Designing a minibinder against a Tardiphaga glycoside hydrolase

The target is a glycoside hydrolase family 125 protein from an unclassified Tardiphaga, possibly just one domain of it.

Target sequence: MTIAPMEVTLAGNVVSLEMTSKSMMRVSEYFGGLIPANSALLSVDLQAMRKILASGLNKPLSDDDGLEAAIYETGVIDVQKYLIDYLDKLVTGGRGSPKPAVK

Starting binder sequence: SVGSLTPGEKEANEYQVENLRKVVFKFIPLTKDEVERLEKEGKDPKKLRLYKEIYKKLKELFKIINKGKDTFKEGMKPMKEIDPLAIEANQ

Structure prediction before any mutation:
């Protein structure tokens, strides 16, 4: 792992989203690929945001994980904004490369 | 954050289209590269067909979002049509 975690605010706390191929694979598994993950974010899908956060935090989803409430408390649009940035950095390895690290 | 649609409606609309533009700009070259890779390998004609269709829809989407700043709803239609293609291609 050569890229520092992306630090974001969630419910008033600074948390770290992993910048690794493993976190990208977790996102991909939840959505069937990174394109559907981005599509769900564009639709402001709260459950998609939960899944991406859980992937970045390397935590399992559960009915009582508190992520839905934390997203709402933080601000849904604010969370959408940094998660779009997070997926972009995951795909490009922190750069605007046309070739992703995913294989 | 407040859901302030009234004072920031123009900014919110431009933000939504800009987010869609970022996603499209990101995936057009990545999808083209995957099509070329699949054509060279010649081993997975179903995946190749799906990625060619995804690429075609991303190009259509690019034309839609370049029509103006009020194209988010129109652009999201082909974006959502890509989802099942991508899911199937990644199985």
């Amino acid at each position: 792992m050569t890229i520092a975690p992306m630090e974001v605010t969630l419910a008033g706390n600074v948390v770290s989203l992993e910048m690794t191929s493993k976190s990208m694979m977790r996102v991909s598994e939840y959505f069937g690929g990174l394109i559907p993950a981005n599509s769900a974010l564009l639709s402001v899908d709260l459950q998609a945001m939960r899944k991406i956060l859980a992937s970045g935090l390397n935590k399992p989803l559960s009915d009582d994980d508190g992520l839905e409430a934390a997203i709402y408390e933080t601000g849904v649009i604010d969370v959408q904004k940094y998660l779009i940035d997070y997926l972009d950095k995951l795909v490009t390895g922190g750069r605007g490369s046309p070739k992703p690290a995913v294989k | 954050s407040v859901g302030s649609l009234t004072p920031g409606e123009k900014e919110a609309n431009e933000y939504q289209v800009e987010n869609l533009r970022k996603v499209v700009f990101k995936f057009i070259p990545l999808t083209k590269d995957e099509v070329e890779r699949l054509e060279k390998e010649g081993k997975d004609p179903k995946k190749l067909r799906l990625y060619k269709e995804i690429y075609k829809k991303l190009k259509e989407l690019f034309k839609i979002i370049n029509k103006g700043k009020d194209t988010f709803k129109e652009g999201m239609k082909p974006m959502k049509e890509i989802d099942p293609l991508a899911i199937e291609a990644n199985q």

Every structure and every conclusion about binding here comes from computational prediction, not measurement.

The first variant combines L30K and I82A, and is predicted to weaken binding greatly. In the starting binder, Leu30 on helix 1 grazes target Val91, Pro98 and Lys99, while Ile82 on helix 3 grazes target Ile35. Neither replacement keeps a steady contact. The binder shifts, its Val23 leaves target Leu42, and its Lys80 loses a hydrogen bond to target Ser39. Either change could be responsible, and the starting design remains the current lead.

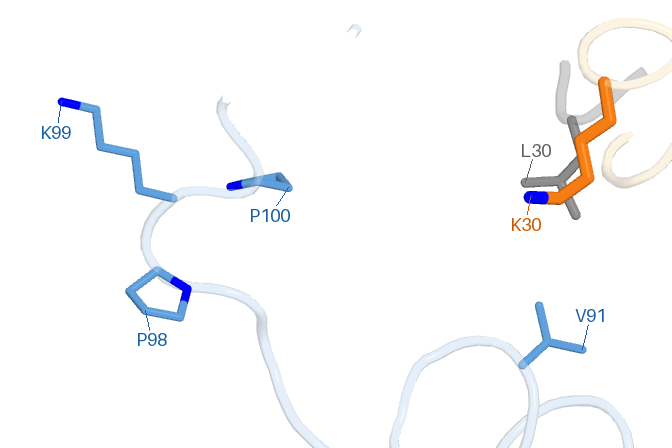
L30K near target Val91, Pro98, Lys99 and Pro100, with the old side chain in gray, the new one in orange and target residues in blue. Dashes in these pictures mark polar contacts in a single prediction; the text follows the consensus of the predictions, so the two can differ.

With L30D alone, predicted affinity is lower. The aspartate makes no steady contact with the target, and binder Lys26 loses its hydrogen bond to target Asn38. A short, charged side chain is probably a poor match for the nonpolar valine and proline that the leucine brushes.

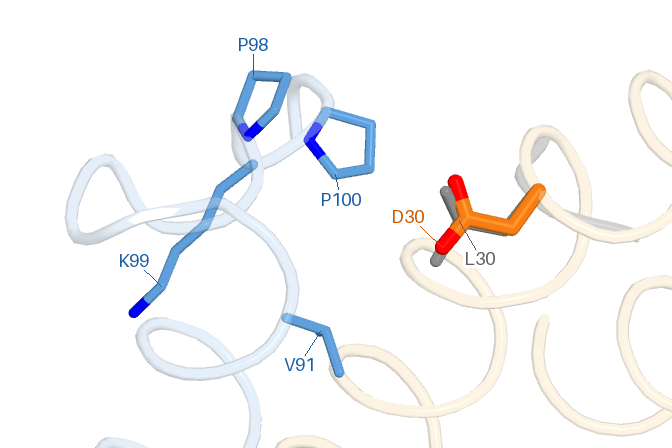
L30D beside target Val91, Pro98, Lys99 and Pro100.

I82T is expected to hurt badly, and the binder can no longer be placed on the target with confidence. The original isoleucine only skims target Ile35, so its contacts do not explain an effect this large. Its hydrophobic bulk may instead support the binder's own fold.

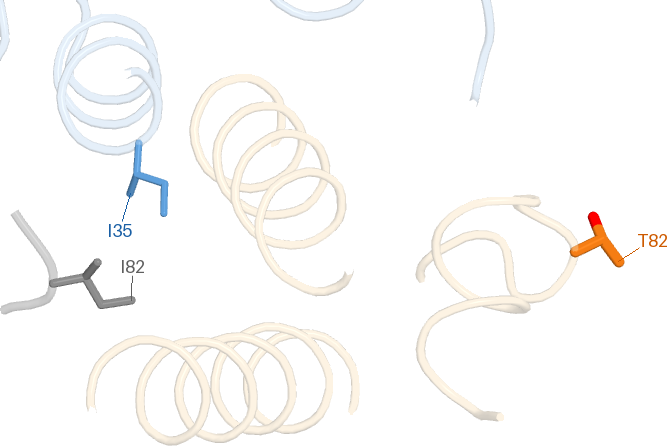
I82T near target Ile35, with the variant overlaid on the earlier design's pose.

Together, K26S and M76R are predicted to impair binding severely. Binder Lys26 hydrogen-bonds to target Asn38, forms a salt bridge with Asp88 and lies against Val91, while binder Met76 rests on target Leu42. The variant has no reliable pose. Serine may be too short to cover the same surface, or arginine too polar beside the leucine, and the pair cannot tell us which.

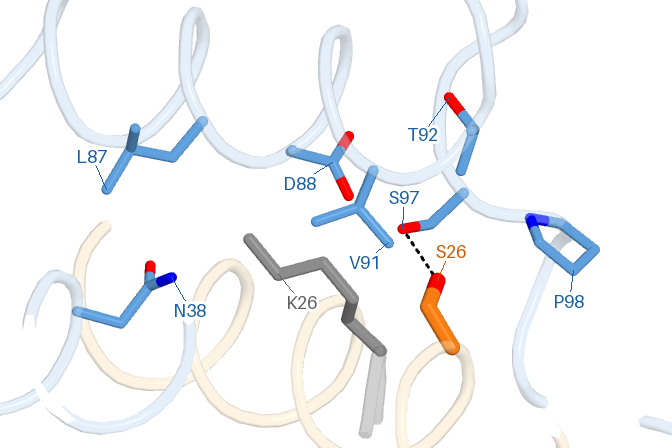
K26S among target residues including Asn38, Asp88 and Val91.

For Y15S with L30N, predicted affinity is much lower, and the placement of the binder becomes uncertain. Binder Tyr15 lays its ring against target Ile77 and Lys81, which a serine is unlikely to reach. Asparagine also puts a polar group where binder Leu30 approaches target Val91. Both changes remove nonpolar surface, a plausible shared cost.

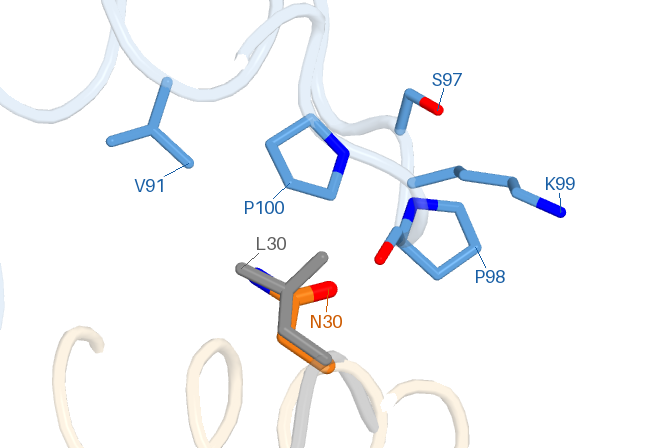
L30N near target Val91, Pro98 and Lys99, with the variant superimposed on the earlier pose.

The next variant, Y15W with A86S, is predicted to weaken binding sharply. Tryptophan keeps an aromatic ring at binder position 15, but may be too bulky for the tyrosine's place on target Ile77 and Lys81. Serine adds a hydroxyl where binder Ala86 meets target Ile35 and Pro36. No trustworthy pose emerges to show which change is at fault.

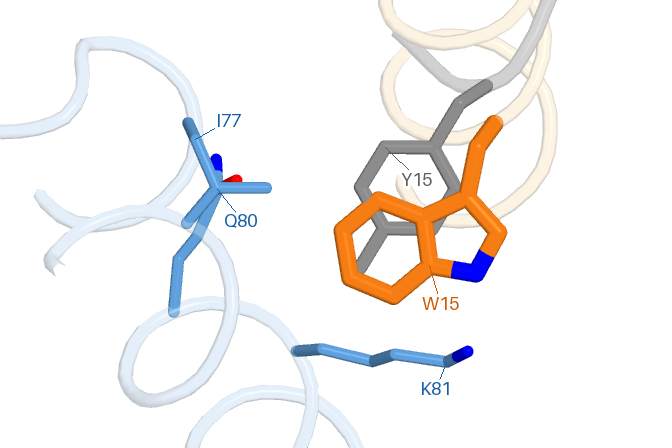
Y15W by target Ile77, Gln80 and Lys81, with the variant placed on the earlier pose.

F27P plus M76L is expected to hurt a great deal, again leaving no dependable model of the complex. Binder Phe27 sits against target Leu34 and Ile35. Proline removes that ring and, lacking a backbone amide hydrogen, may distort helix 1. Leucine looks like a milder swap for binder Met76 on target Leu42, but its effect is not isolated.

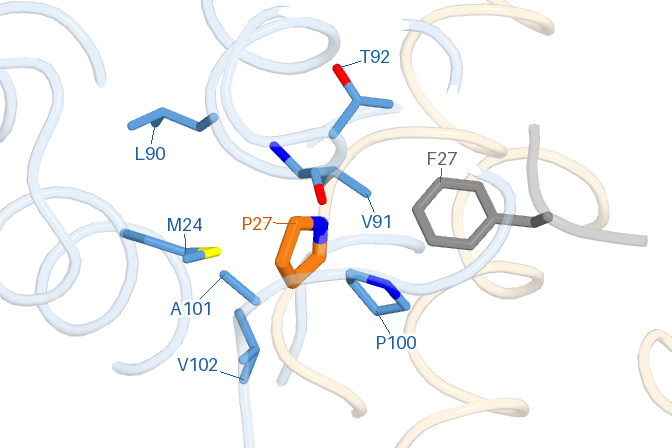
F27P with target residues including Leu90, Val91 and Pro100, the variant overlaid on the earlier pose.

F27I on its own is predicted to impair binding. The isoleucine still touches target Ile35 and picks up Asn38, but gives up the phenylalanine's contact with Leu34. Hydrophobicity alone seems insufficient here, and the reach and flat face of the ring probably matter.

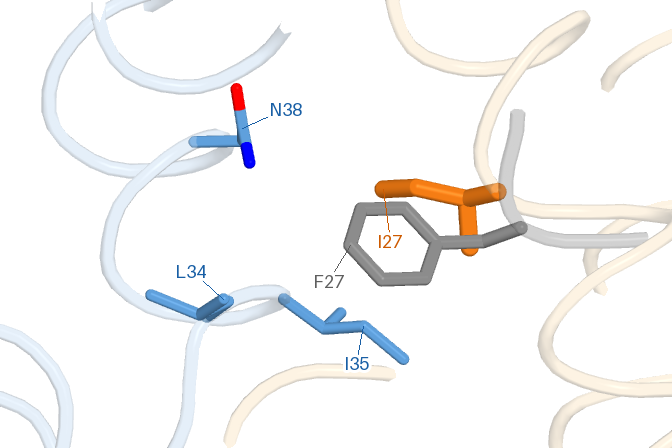
F27I next to target Leu34, Ile35 and Asn38.

With M79R, predicted affinity is far lower and the binder finds no convincing position. Binder Met79 nestles against target Ser39 and Leu42. Arginine is also long and flexible, but it likely brings a charge into a spot that offers no acidic partner. The starting design is still the current lead.

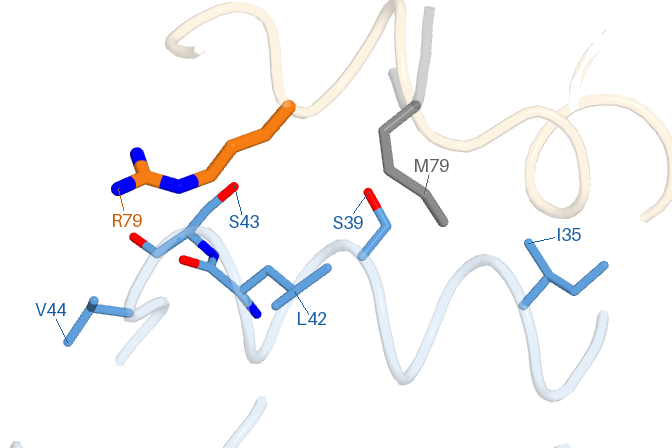
M79R near target Ile35, Ser39 and Leu42, with the variant laid over the earlier pose.

K26M with P78K is predicted to strengthen binding. Methionine stays against target Asp88, although the lysine's salt bridge to it and hydrogen bond to Asn38 are gone, so those bonds are evidently dispensable in this variant. Binder Phe25 gains a contact with target Pro100. Binder position 78 has no steady target contact either way, but removing a proline may stabilize helix 3. The credit cannot be divided, and both changes enter the current lead.

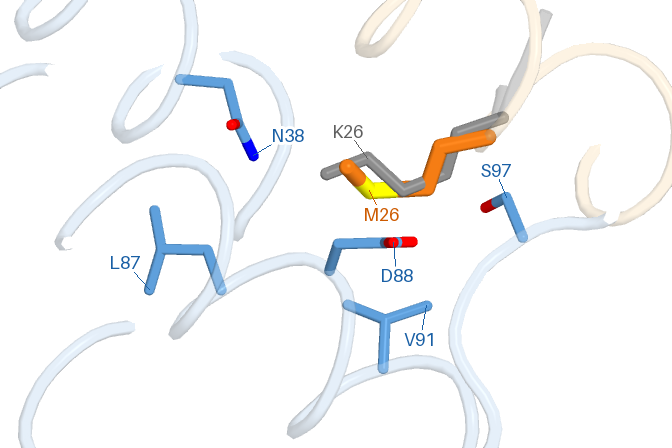
K26M among target Asn38, Leu87, Asp88, Val91 and Ser97.

Adding R21E and K80R is expected to hurt. Binder Lys80 hydrogen-bonds to target Ser39 and Ser43, whereas arginine keeps only Ser43. Binder position 21 makes no steady contact before or after, though its charge reverses. Binder Met26 and Phe27 both gain contact with target Asn38, which apparently does not compensate, and the pair is dropped.

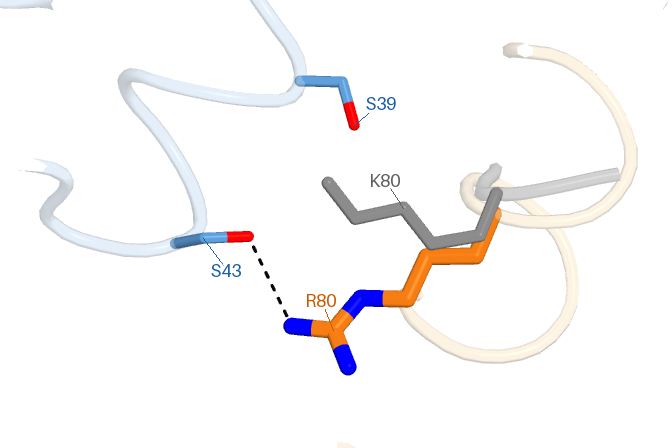
K80R beside target Ser39 and Ser43.

S4N together with K22R is predicted to improve binding. Binder Lys22 forms a salt bridge with target Asp85, and arginine keeps it while also pairing with and lying against Asp88. Its broad guanidinium group is well suited to spanning acids a helical turn apart. Binder position 4, in a loop, has no steady target contact, so the arginine is the likelier cause, though it is not tested alone. Both changes are carried forward.

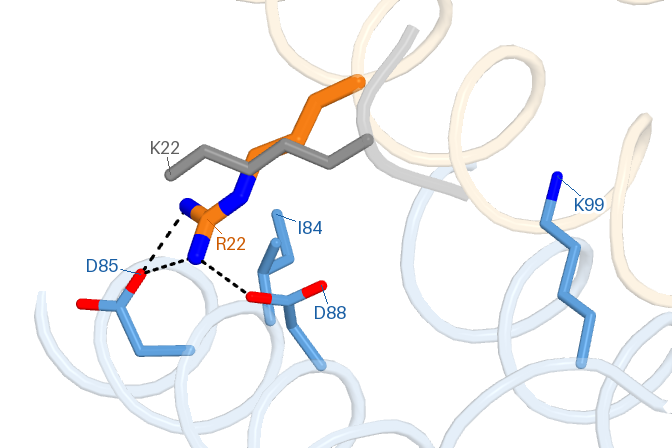
K22R near target Ile84, Asp85, Asp88 and Lys99.

Predicted affinity is much lower with N19R and K80L. The new arginine retains the asparagine's contact with target Ile84 and adds a salt bridge to Asp85. The leucine, however, cannot form the lysine's hydrogen bonds to target Ser39 and Ser43, and only brushes Ser39. Binder Gln16 also loses its hydrogen bond to target Gln80. An extra salt bridge does not guarantee a better interface.

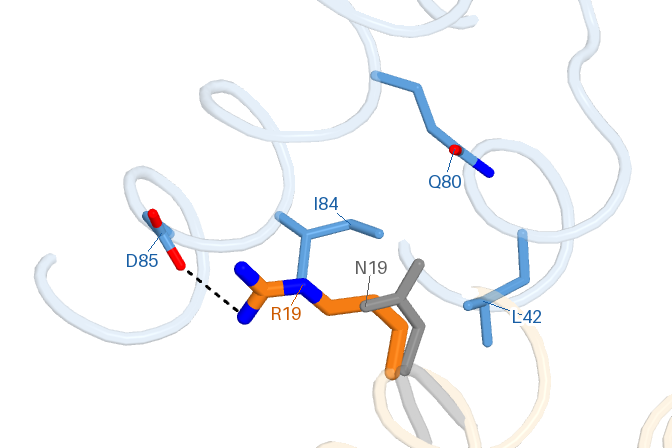
N19R among target Leu42, Gln80, Ile84 and Asp85.

K67E is expected to help, and it joins the current lead. This position on binder helix 2 has no steady target contact with either side chain, so the effect is presumably indirect, perhaps through charge balance. Binder Phe25 gains target Pro98, Met26 gains target Ser97, and Phe27 gains target Asn38. Meanwhile, binder Met79 and Lys80 lose their hold on target Ser39, and binder Gln16 loses its hydrogen bond to target Gln80.

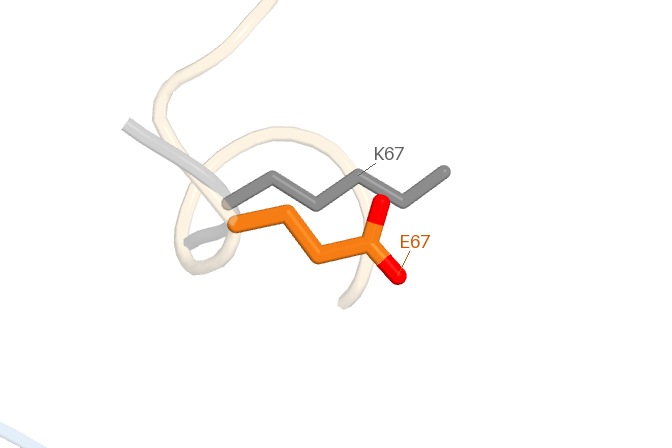
K67E with the old binder overlaid on the new pose and no target residue near enough to draw.

L30Y with F72R is predicted to impair binding heavily. Tyrosine stays on target Val91, as the leucine does in the current lead. Binder Phe72 rests on target Leu42, but arginine only skims that residue and Val44. Some contacts appear elsewhere, while binder Met26, Met76 and Ile87 lose target Ser97, Ser39 and Gly32, respectively. Trading a nonpolar ring for a charge beside target Leu42 is a plausible cause, though the tyrosine may contribute.

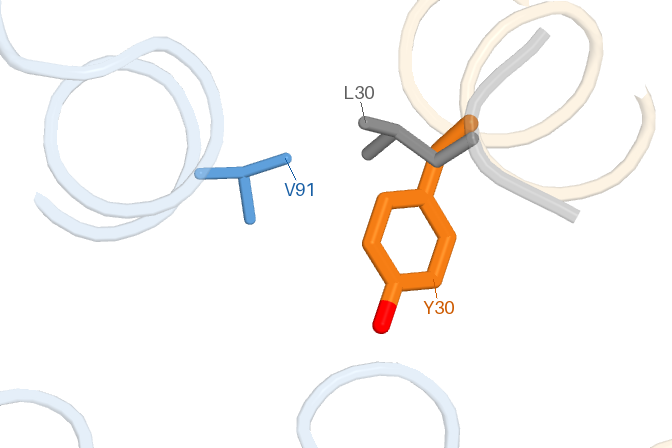
L30Y next to target Val91.

Two conservative changes, N19Q and F72Y, are predicted to weaken binding greatly. Glutamine keeps the asparagine's contact with target Ile84. Tyrosine replaces the phenylalanine's packing on target Leu42 with a hydrogen bond to its backbone. Binder Met26, Met76 and Ile87 lose the same contacts as in the previous variant. This repetition suggests that binder position 72 prefers a purely nonpolar side chain, although neither variant isolates it.

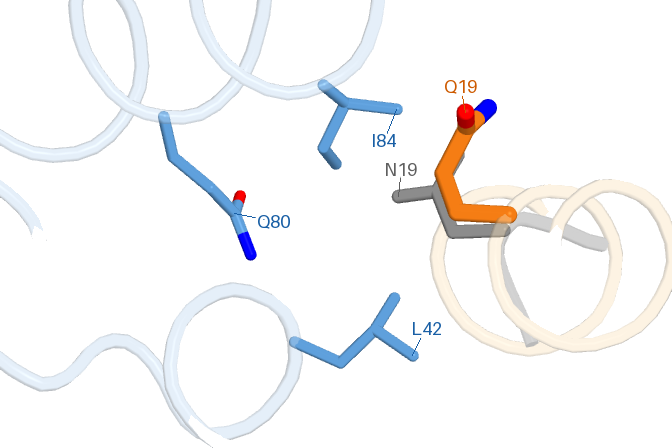
N19Q near target Leu42, Gln80 and Ile84.

D83K combined with I87N is expected to hurt severely, and the pose becomes unreliable. Binder Asp83 lies against target Pro36 and hydrogen-bonds to Ser39, while binder Ile87 covers target Gly32 and Pro36. Lysine is longer than aspartate and opposite in charge, and asparagine makes a hydrophobic position polar. Either could loosen this end of helix 3.

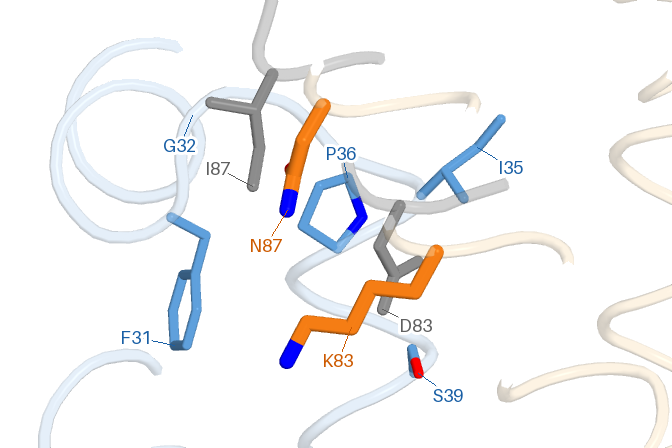
D83K and I87N with target Phe31, Gly32, Ile35, Pro36 and Ser39.

For I87Y alone, predicted affinity is lower. The tyrosine keeps target Gly32 but loses Pro36, which binder Ala86 now touches. A compact, branched side chain probably fits this surface better than a long aromatic one.

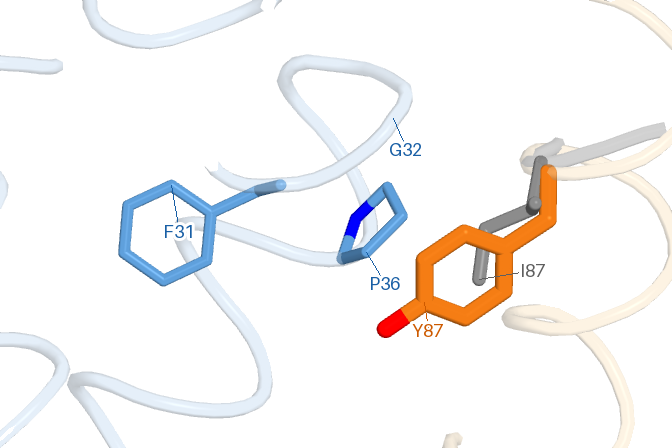
I87Y beside target Phe31, Gly32 and Pro36.

F25H with A86S is predicted to leave binding about the same, and the current lead is kept. Histidine gives up the phenylalanine's contacts with target Pro98 and Pro100, while serine stays on target Ile35 as the alanine does. Binder Met26 loses target Ser97, and binder Asn90 loses its hydrogen bond to the backbone of target Gly32. The contacts do not explain why these losses cost so little. The tolerance of serine hints that tryptophan was the larger problem in the earlier pairing of Y15W with A86S, although the background differs.

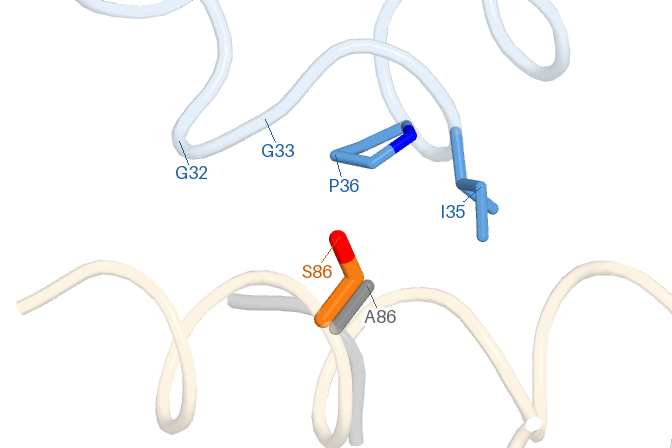
A86S near target Gly32, Gly33, Ile35 and Pro36.

The best design overall carries S4N, K22R, K26M, K67E and P78K. Its interface is modelled with confidence, and its predicted affinity is much higher than that of the starting design.

Final binder sequence: SVGNLTPGEKEANEYQVENLRRVVFMFIPLTKDEVERLEKEGKDPKKLRLYKEIYKKLKELFKIINEGKDTFKEGMKKMKEIDPLAIEANQ

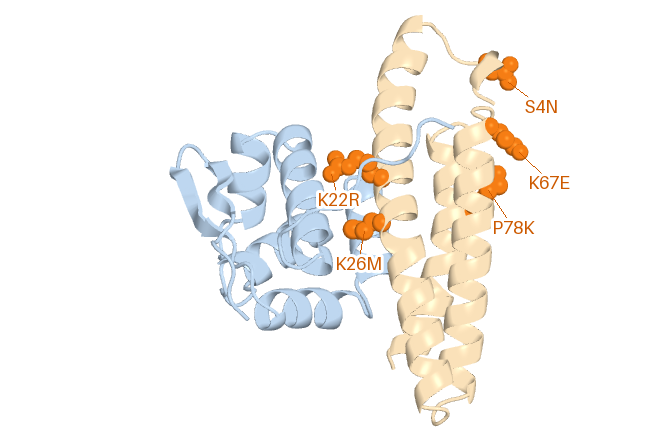
The final complex, with the target in pale blue, the binder in pale orange and the side chains that differ from the start as orange spheres.

The predictions favor a binder that covers the target helix running through Leu34, Ile35, Pro36 and Leu42 with nonpolar side chains. Binder Leu20, Val23, Phe72 and Met76 surround target Leu42, binder Phe27 covers target Leu34 and Ile35, and binder Ile87 fits against target Gly32 and Pro36. Phenylalanine is preferred to isoleucine at binder position 27, and isoleucine to tyrosine at 87. Binder Asp83 supplies a hydrogen bond to target Ser39.

Along the other contacted target helix, the favored design keeps binder Tyr15 on target Lys81 and binder Asn19 on target Ile84. It offers binder Arg22 to target Asp85 and Asp88, and binder Met26 and Leu30 to target Val91. Packing by binder Phe25 on the target's proline-containing tail appears more negotiable. Away from the interface, the predictions favor glutamate at binder position 67 and, less certainly, removing the proline at 78.

They disfavor charged or polar replacements for binder Leu30, Met79 and Ile82, even though the last two make no steady target contact in the final design. From paired changes only, they also argue against polar groups at binder position 72, a charge at 76, replacing binder Lys80, and proline at binder position 27.